# Antibody Fv variants against a Campylobacterales plasmid stabilization protein

Target, plasmid stabilization protein: MKIVYEEHFVKSLKNILSYIALDKKSAAKTFKSKLITHIGQIPNNPKMYKKSFYSNDETYRDMAFQGYTVTYKIEQTEIKILEIFKWQDK

Starting Fv, with heavy (HC) and light (LC) chains each numbered sequentially: VH: EVQLVQSGAEVKKPGASVKVSCKASGYTLTSYVIHWVRQAPGQGLEWIGGINPKYGDTKYRQKFQGRVTMTADTSTSTVYMELSSLRSEDTAVYYCARDLSYVYSGDYYDAFDVWGQGTLVTVSS VL: DVQVTQSPSSLSASVGDRVTITCRSSQSLDEYSIFDGLSWYLHKPGKAPQLLIYEIDDRASGVPDRFSGSGSGTDFTLTISSLQPEDFATYYCMQVRRGLATFGQGTKVEIK

All structures and binding effects here are computed, not measured, and may be mistaken.

## CDR-L1 and CDR-H3

LC D30W with LC I34Q is predicted to weaken binding greatly. In the starting design, LC D30 forms a salt bridge with target K14, and LC I34 lies against target Y5, K32 and I36. The variant cannot be placed reliably on the target, so either the lost charge pair or a polar amide in a greasy site could be responsible.

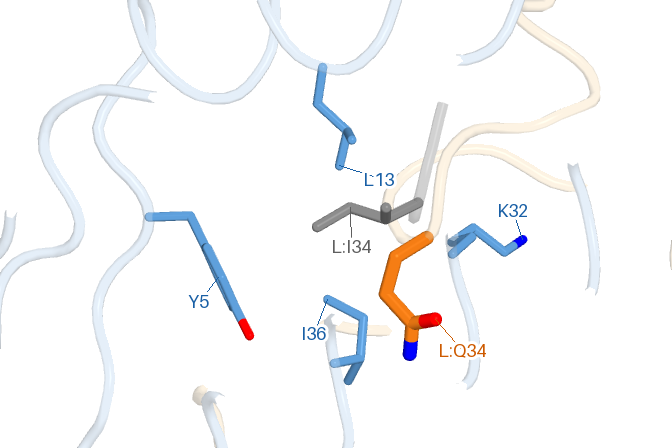
LC I34Q near target Y5, L13, K32 and I36, with the old side chain gray, the new one orange and target residues blue. Only one of the repeated predictions is pictured each time, with dashes for its possible hydrogen bonds; a bond that most other predictions lack is treated as absent in the text.

Given HC Y104K, modelled binding stays about level, and the starting design remains the running best. The tyrosine covers target I36, T37 and G40 and hydrogen-bonds to T37, whereas lysine finds no lasting partner. A new hydrogen bond from HC S105 to the backbone of target I3 may offset the loss.

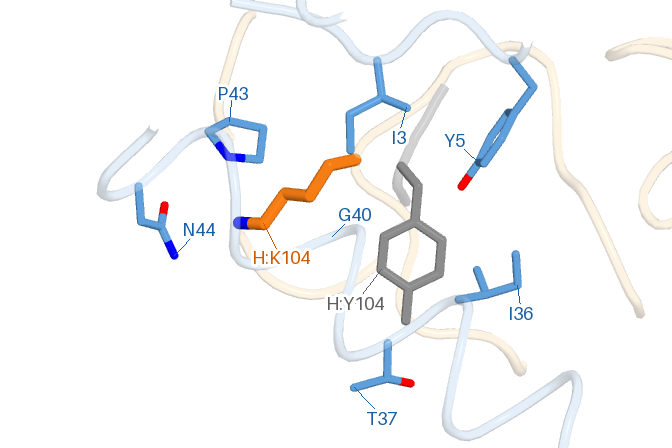
HC Y104K with target I3, I36, T37, G40 and their neighbors.

## CDR-H2 and the light-chain loops

Computationally, the variant carrying HC Y55W and LC E55R binds comparably to the running best, and neither change is kept. HC Y55 contacts target M1 and K2, while tryptophan rests on target P43 instead. LC R55 retains a backbone hydrogen bond to target K29 but loses the salt bridge to K32. HC Y104 also leaves target I36 and T37, though new contacts from HC V103 to target I36 and LC S33 to target K32 may compensate.

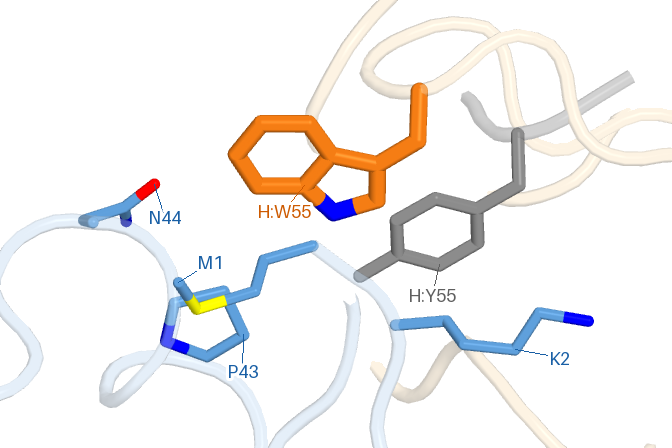
HC Y55W beside target M1, K2, P43 and N44.

In predicted binding, the variant with LC Y32F and LC I34Q is severely impaired. LC Y32 normally lies along a target helix at K14, L17, S18 and A21, but no dependable complex emerges here. This variant and the first share LC I34Q, which casts suspicion on the glutamine.

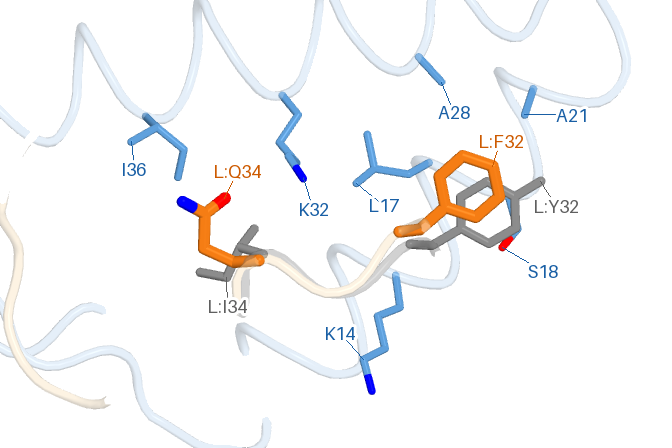
LC Y32F and LC I34Q among target K14, L17, S18, A21, K32 and I36.

Given HC D57E and LC Y32F, binding is expected to be essentially unaltered, so the running best stands. The longer glutamate forms a salt bridge with target K2, which aspartate only grazes. Phenylalanine preserves the tyrosine's helix contacts, suggesting that the hydroxyl is dispensable and that LC I34Q drives the previous loss.

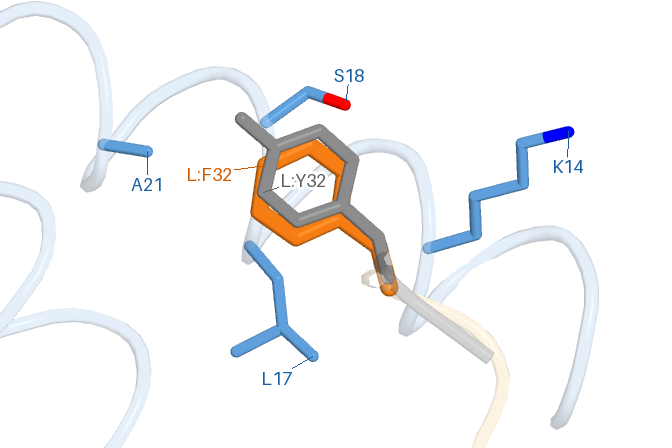
LC Y32F against target K14, L17, S18 and A21.

## CDR-H3 and its neighboring loops

In the model, HC Y102T with LC I34H appears to compromise binding. HC Y102 has no stable target contact to lose, whereas LC I34 occupies a largely nonpolar patch that may suit histidine poorly. The variant's placement is uncertain, and the two effects cannot be separated.

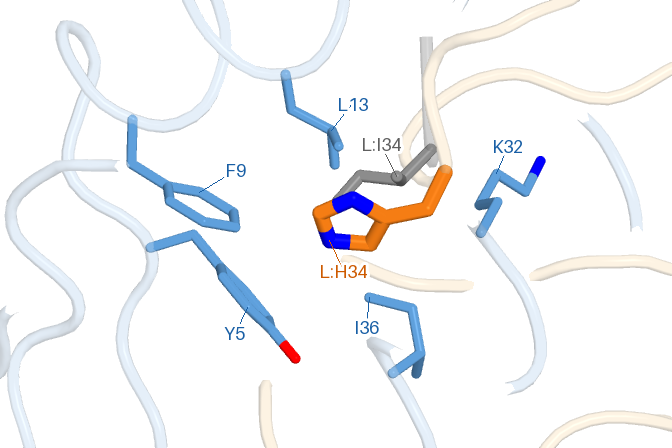
LC I34H near target Y5, F9, L13, K32 and I36.

HC Y55F with HC G106S improves predicted binding, and this variant becomes the running best. Phenylalanine stays against target M1 and K2 without the hydrogen bond to the M1 backbone, and serine just brushes K2 where glycine had no steady contact. HC Y104 meanwhile loses its hold on target I36 and T37. These contacts do not readily explain the gain, and neither change can be credited alone.

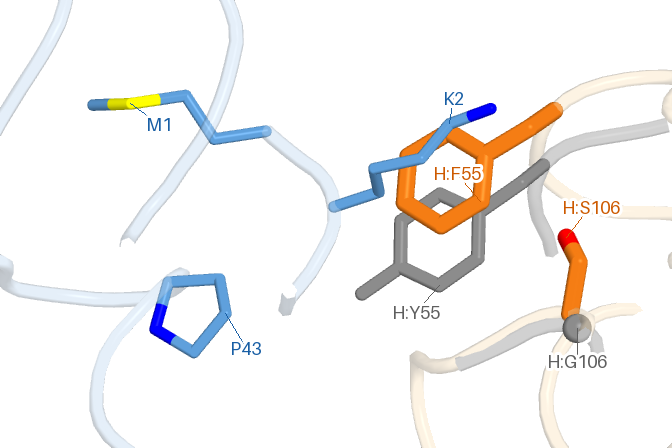
HC Y55F and HC G106S with target M1, K2 and P43.

With HC Y104K and LC Y32Q, computed binding drops sharply, and no trustworthy arrangement is found. In the running best, HC Y104 rests on target I3, G40 and P43 and hydrogen-bonds to N44. Lysine was tolerated there earlier, so losing the LC Y32 ring is the likelier cause, although the background has since changed.

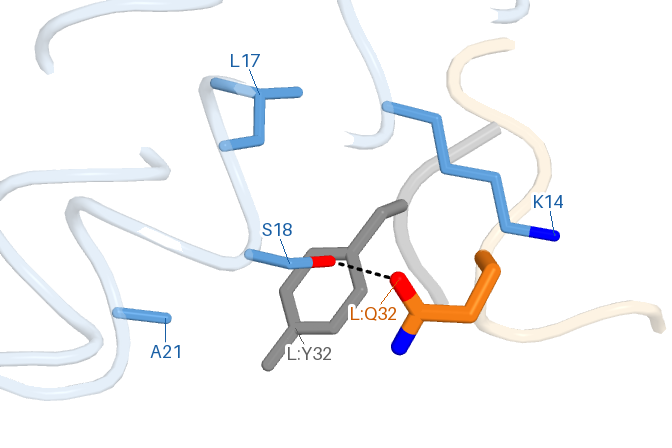
LC Y32Q alongside target K14, L17, S18 and A21.

Computationally, the HC V103L variant binds much like the running best and is not carried forward. Neither valine nor leucine engages the target steadily, so the added carbon apparently has little to act on.

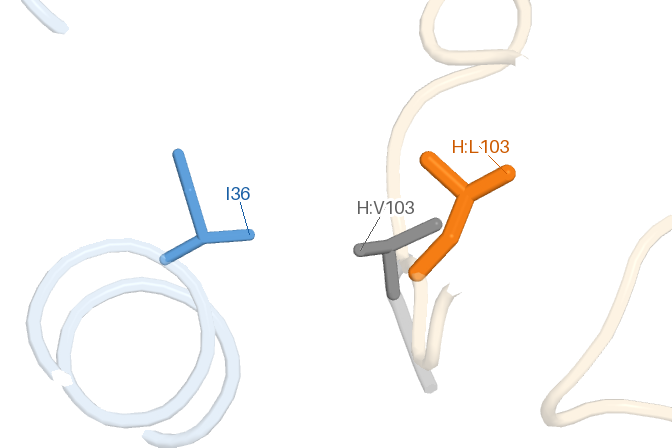
HC V103L near target I36.

## Around the target's N-terminal strand and first helix

For the HC D57W variant, predicted binding is impaired. In the running best, this aspartate forms a salt bridge with target K2. Tryptophan replaces that with packing against target M1 and K2, while HC F55 loses those same residues and HC Y104 loses target I3. The bulky ring seems to displace its neighbor as well as remove a useful charge.

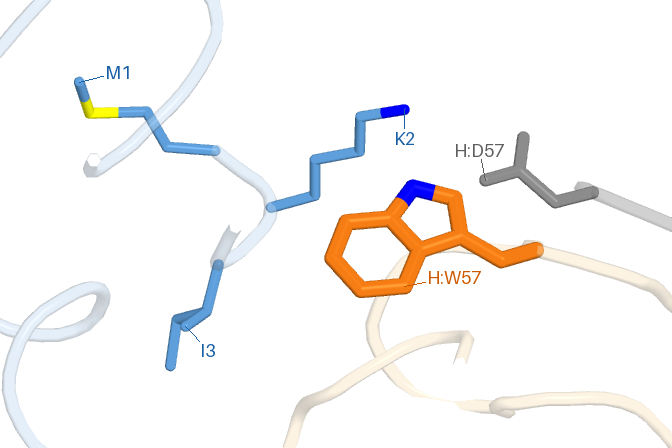
HC D57W beside target M1, K2 and I3.

Given HC V103A and LC F35Y, the model expects greatly improved binding, and both changes enter the running best. LC F35 lies against target Y5 and V10; tyrosine keeps the V10 contact and hydrogen-bonds to the Y5 backbone. HC position 103 still has no steady contact. Elsewhere, HC Y104 regains target I36, and LC I34 trades target K32 for V10. The new hydrogen bond is a plausible contributor, but the smaller alanine may also help CDR-H3 settle.

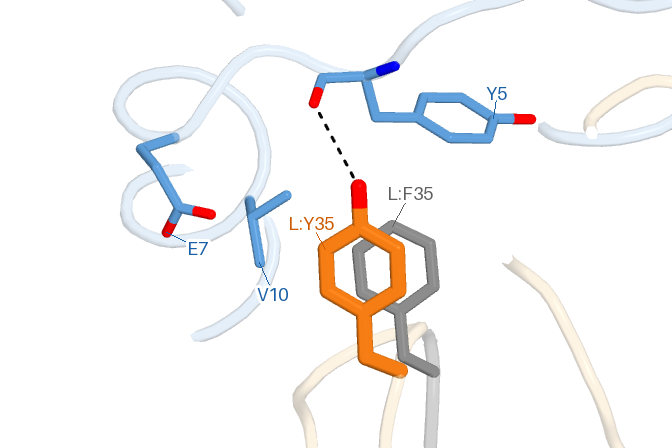
LC F35Y with target Y5, E7 and V10.

By prediction, HC F55H with LC Y32H appears to compromise binding severely. HC H55 still covers target M1 and K2 and adds a hydrogen bond to the M1 backbone. LC H32 keeps target K14, L17 and S18 but no longer reaches A21. HC S105 shifts its packing from target I3 to Y5, and LC I34 returns to target K32. These differences are modest for so large a loss, which may reflect smaller, more polar rings covering nonpolar surface less well.

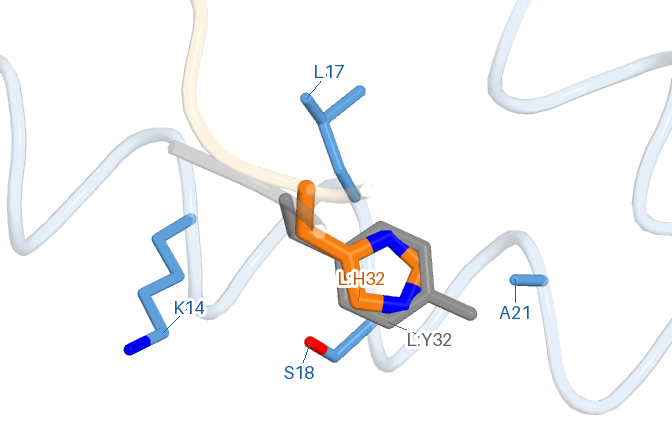
LC Y32H next to target K14, L17, S18 and A21.

## CDR-L3, CDR-H3 and CDR-L1

LC G99R improves modelled binding and joins the running best. Neither glycine nor arginine holds the target directly, so the effect is probably indirect. HC S105 gains a hydrogen bond to the backbone of target I3 and packing against Y5, while HC D107 gains a hydrogen bond to the target Y5 backbone. HC Y108 loses target I36. The arginine may help position CDR-H3 along the target's strand.

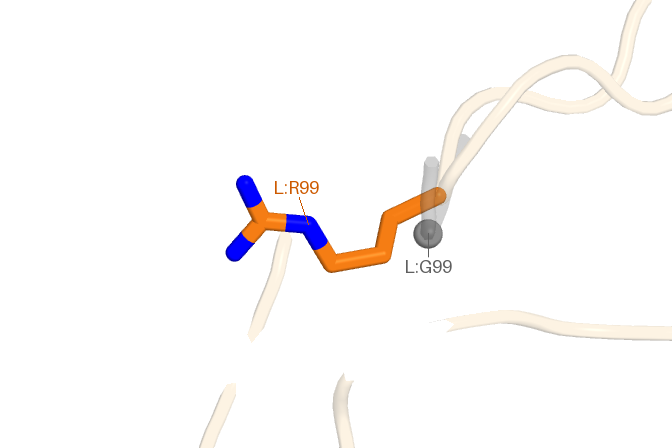
LC G99R, with no target residue close enough to be drawn.

Given HC S105D and LC I34V, predicted binding falls steeply, with no reliable bound structure. Aspartate puts a charge where serine hydrogen-bonds to the backbone of target I3, and it cannot serve as the same kind of donor. Valine shortens the side chain that reaches target Y5 and V10. Either change could account for the result.

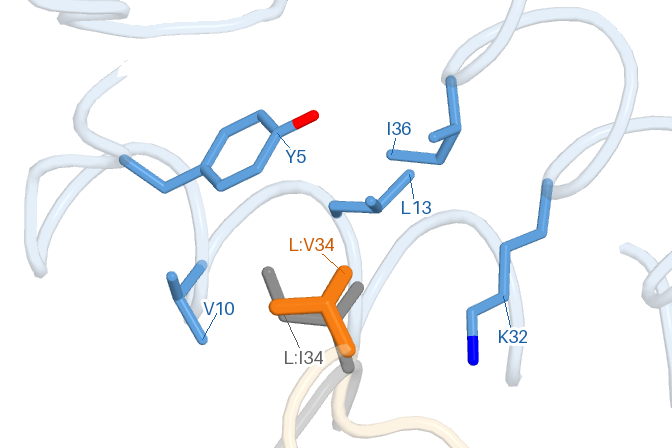
LC I34V among target Y5, V10, L13, K32 and I36.

## The target's helices and N-terminus

Computationally, the variant carrying LC Y32L and LC D57W binds far less favorably than the running best. Leucine retains target L17 and S18 but loses K14 and A21. Tryptophan leans on target K29 in place of the aspartate's salt bridges to K25 and K29. LC E55 also loses its bridge to target K32, LC D58 its packing against target K29, and LC I34 its contact with target V10. Reduced helix coverage and poorer charge pairing may both contribute.

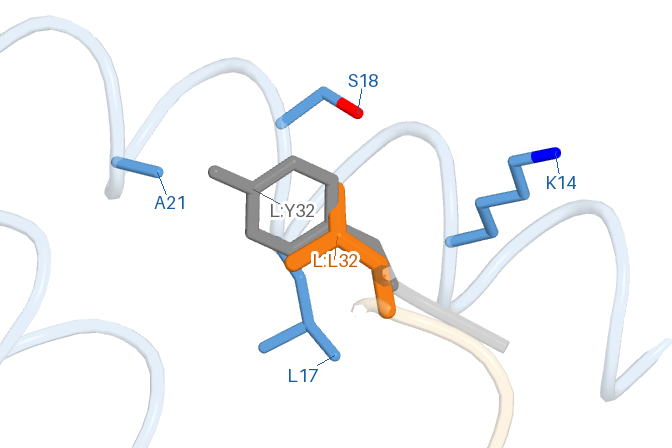
LC Y32L against target K14, L17, S18 and A21.

In modelled binding, the variant with HC F55P and LC D57W is heavily impaired. Its position on the target is unresolved, so any explanation rests on the old contacts. Proline removes the aromatic ring from target M1 and K2 and may distort CDR-H2, while tryptophan again removes the acid paired with target K25 and K29.

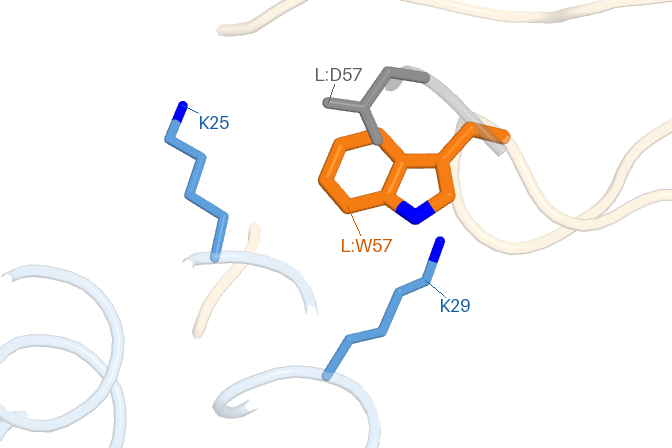
LC D57W beside target K25 and K29.

Given HC F55L and HC S106R, binding is expected to be much diminished. Leucine fails to maintain the phenylalanine's contacts with target M1 and K2. Serine lightly touches target K2 and I3, whereas arginine only skims I3, and the salt bridge from HC D57 to target K2 disappears. The hold on the N-terminus seems to loosen, whether through the missing ring, a positive charge near that lysine, or both.

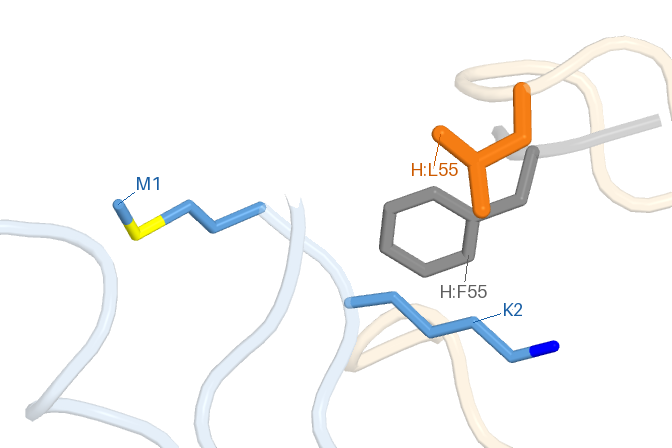
HC F55L with target M1 and K2.

In the prediction, HC F55D with LC Y32I appears to undermine binding badly, leaving no convincing complex. Aspartate offers little nonpolar surface to target M1, and branched isoleucine may not span the target helix from K14 to A21 as a ring does. Their separate contributions are unknown.

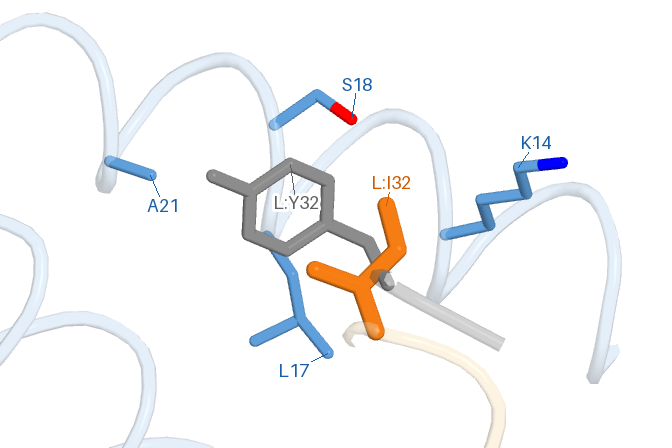
LC Y32I near target K14, L17, S18 and A21.

## The whole interface

The best design overall carries HC Y55F, HC V103A, HC G106S, LC F35Y and LC G99R. Its interface is modelled with confidence, and its predicted binding is far better than that of the starting design.

Final sequence: VH: EVQLVQSGAEVKKPGASVKVSCKASGYTLTSYVIHWVRQAPGQGLEWIGGINPKFGDTKYRQKFQGRVTMTADTSTSTVYMELSSLRSEDTAVYYCARDLSYAYSSDYYDAFDVWGQGTLVTVSS VL: DVQVTQSPSSLSASVGDRVTITCRSSQSLDEYSIYDGLSWYLHKPGKAPQLLIYEIDDRASGVPDRFSGSGSGTDFTLTISSLQPEDFATYYCMQVRRRLATFGQGTKVEIK

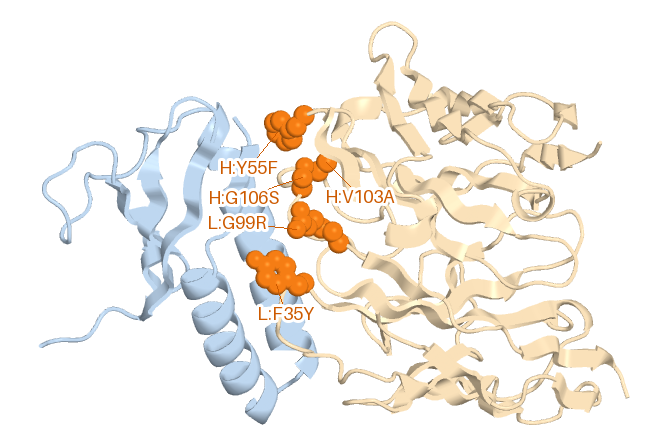
The final complex, with the target pale blue, the binder pale orange and side chains that differ from the start as orange spheres.

At the target's N-terminus, the predictions favor an aromatic HC F55 over target M1 and K2, with an acid at HC 57 to pair with that lysine. Along the strand, they favor backbone hydrogen bonding, from HC Y104 and a small, neutral HC S105 to target I3, and from HC D107 to target Y5. LC R99 may support this arrangement indirectly.

On the helices, they favor tyrosine or phenylalanine at LC 32 across target K14 to A21, and isoleucine at LC 34 against target Y5 and V10. LC Y35 also meets target V10, although its hydrogen bond to Y5 is absent from the final model. The acidic LC D30, E31, E55, D57 and D58 complement target K14, K25, K29 and K32, while LC R98 pairs with target E7.

The predictions argue against polar or shorter side chains at LC 34, histidine or nonaromatic residues at LC 32 and HC 55, aspartate at HC 105, and tryptophan at position 57 of either chain. Of these, only HC D57W is tested alone, so the other cautions are inferred from paired changes.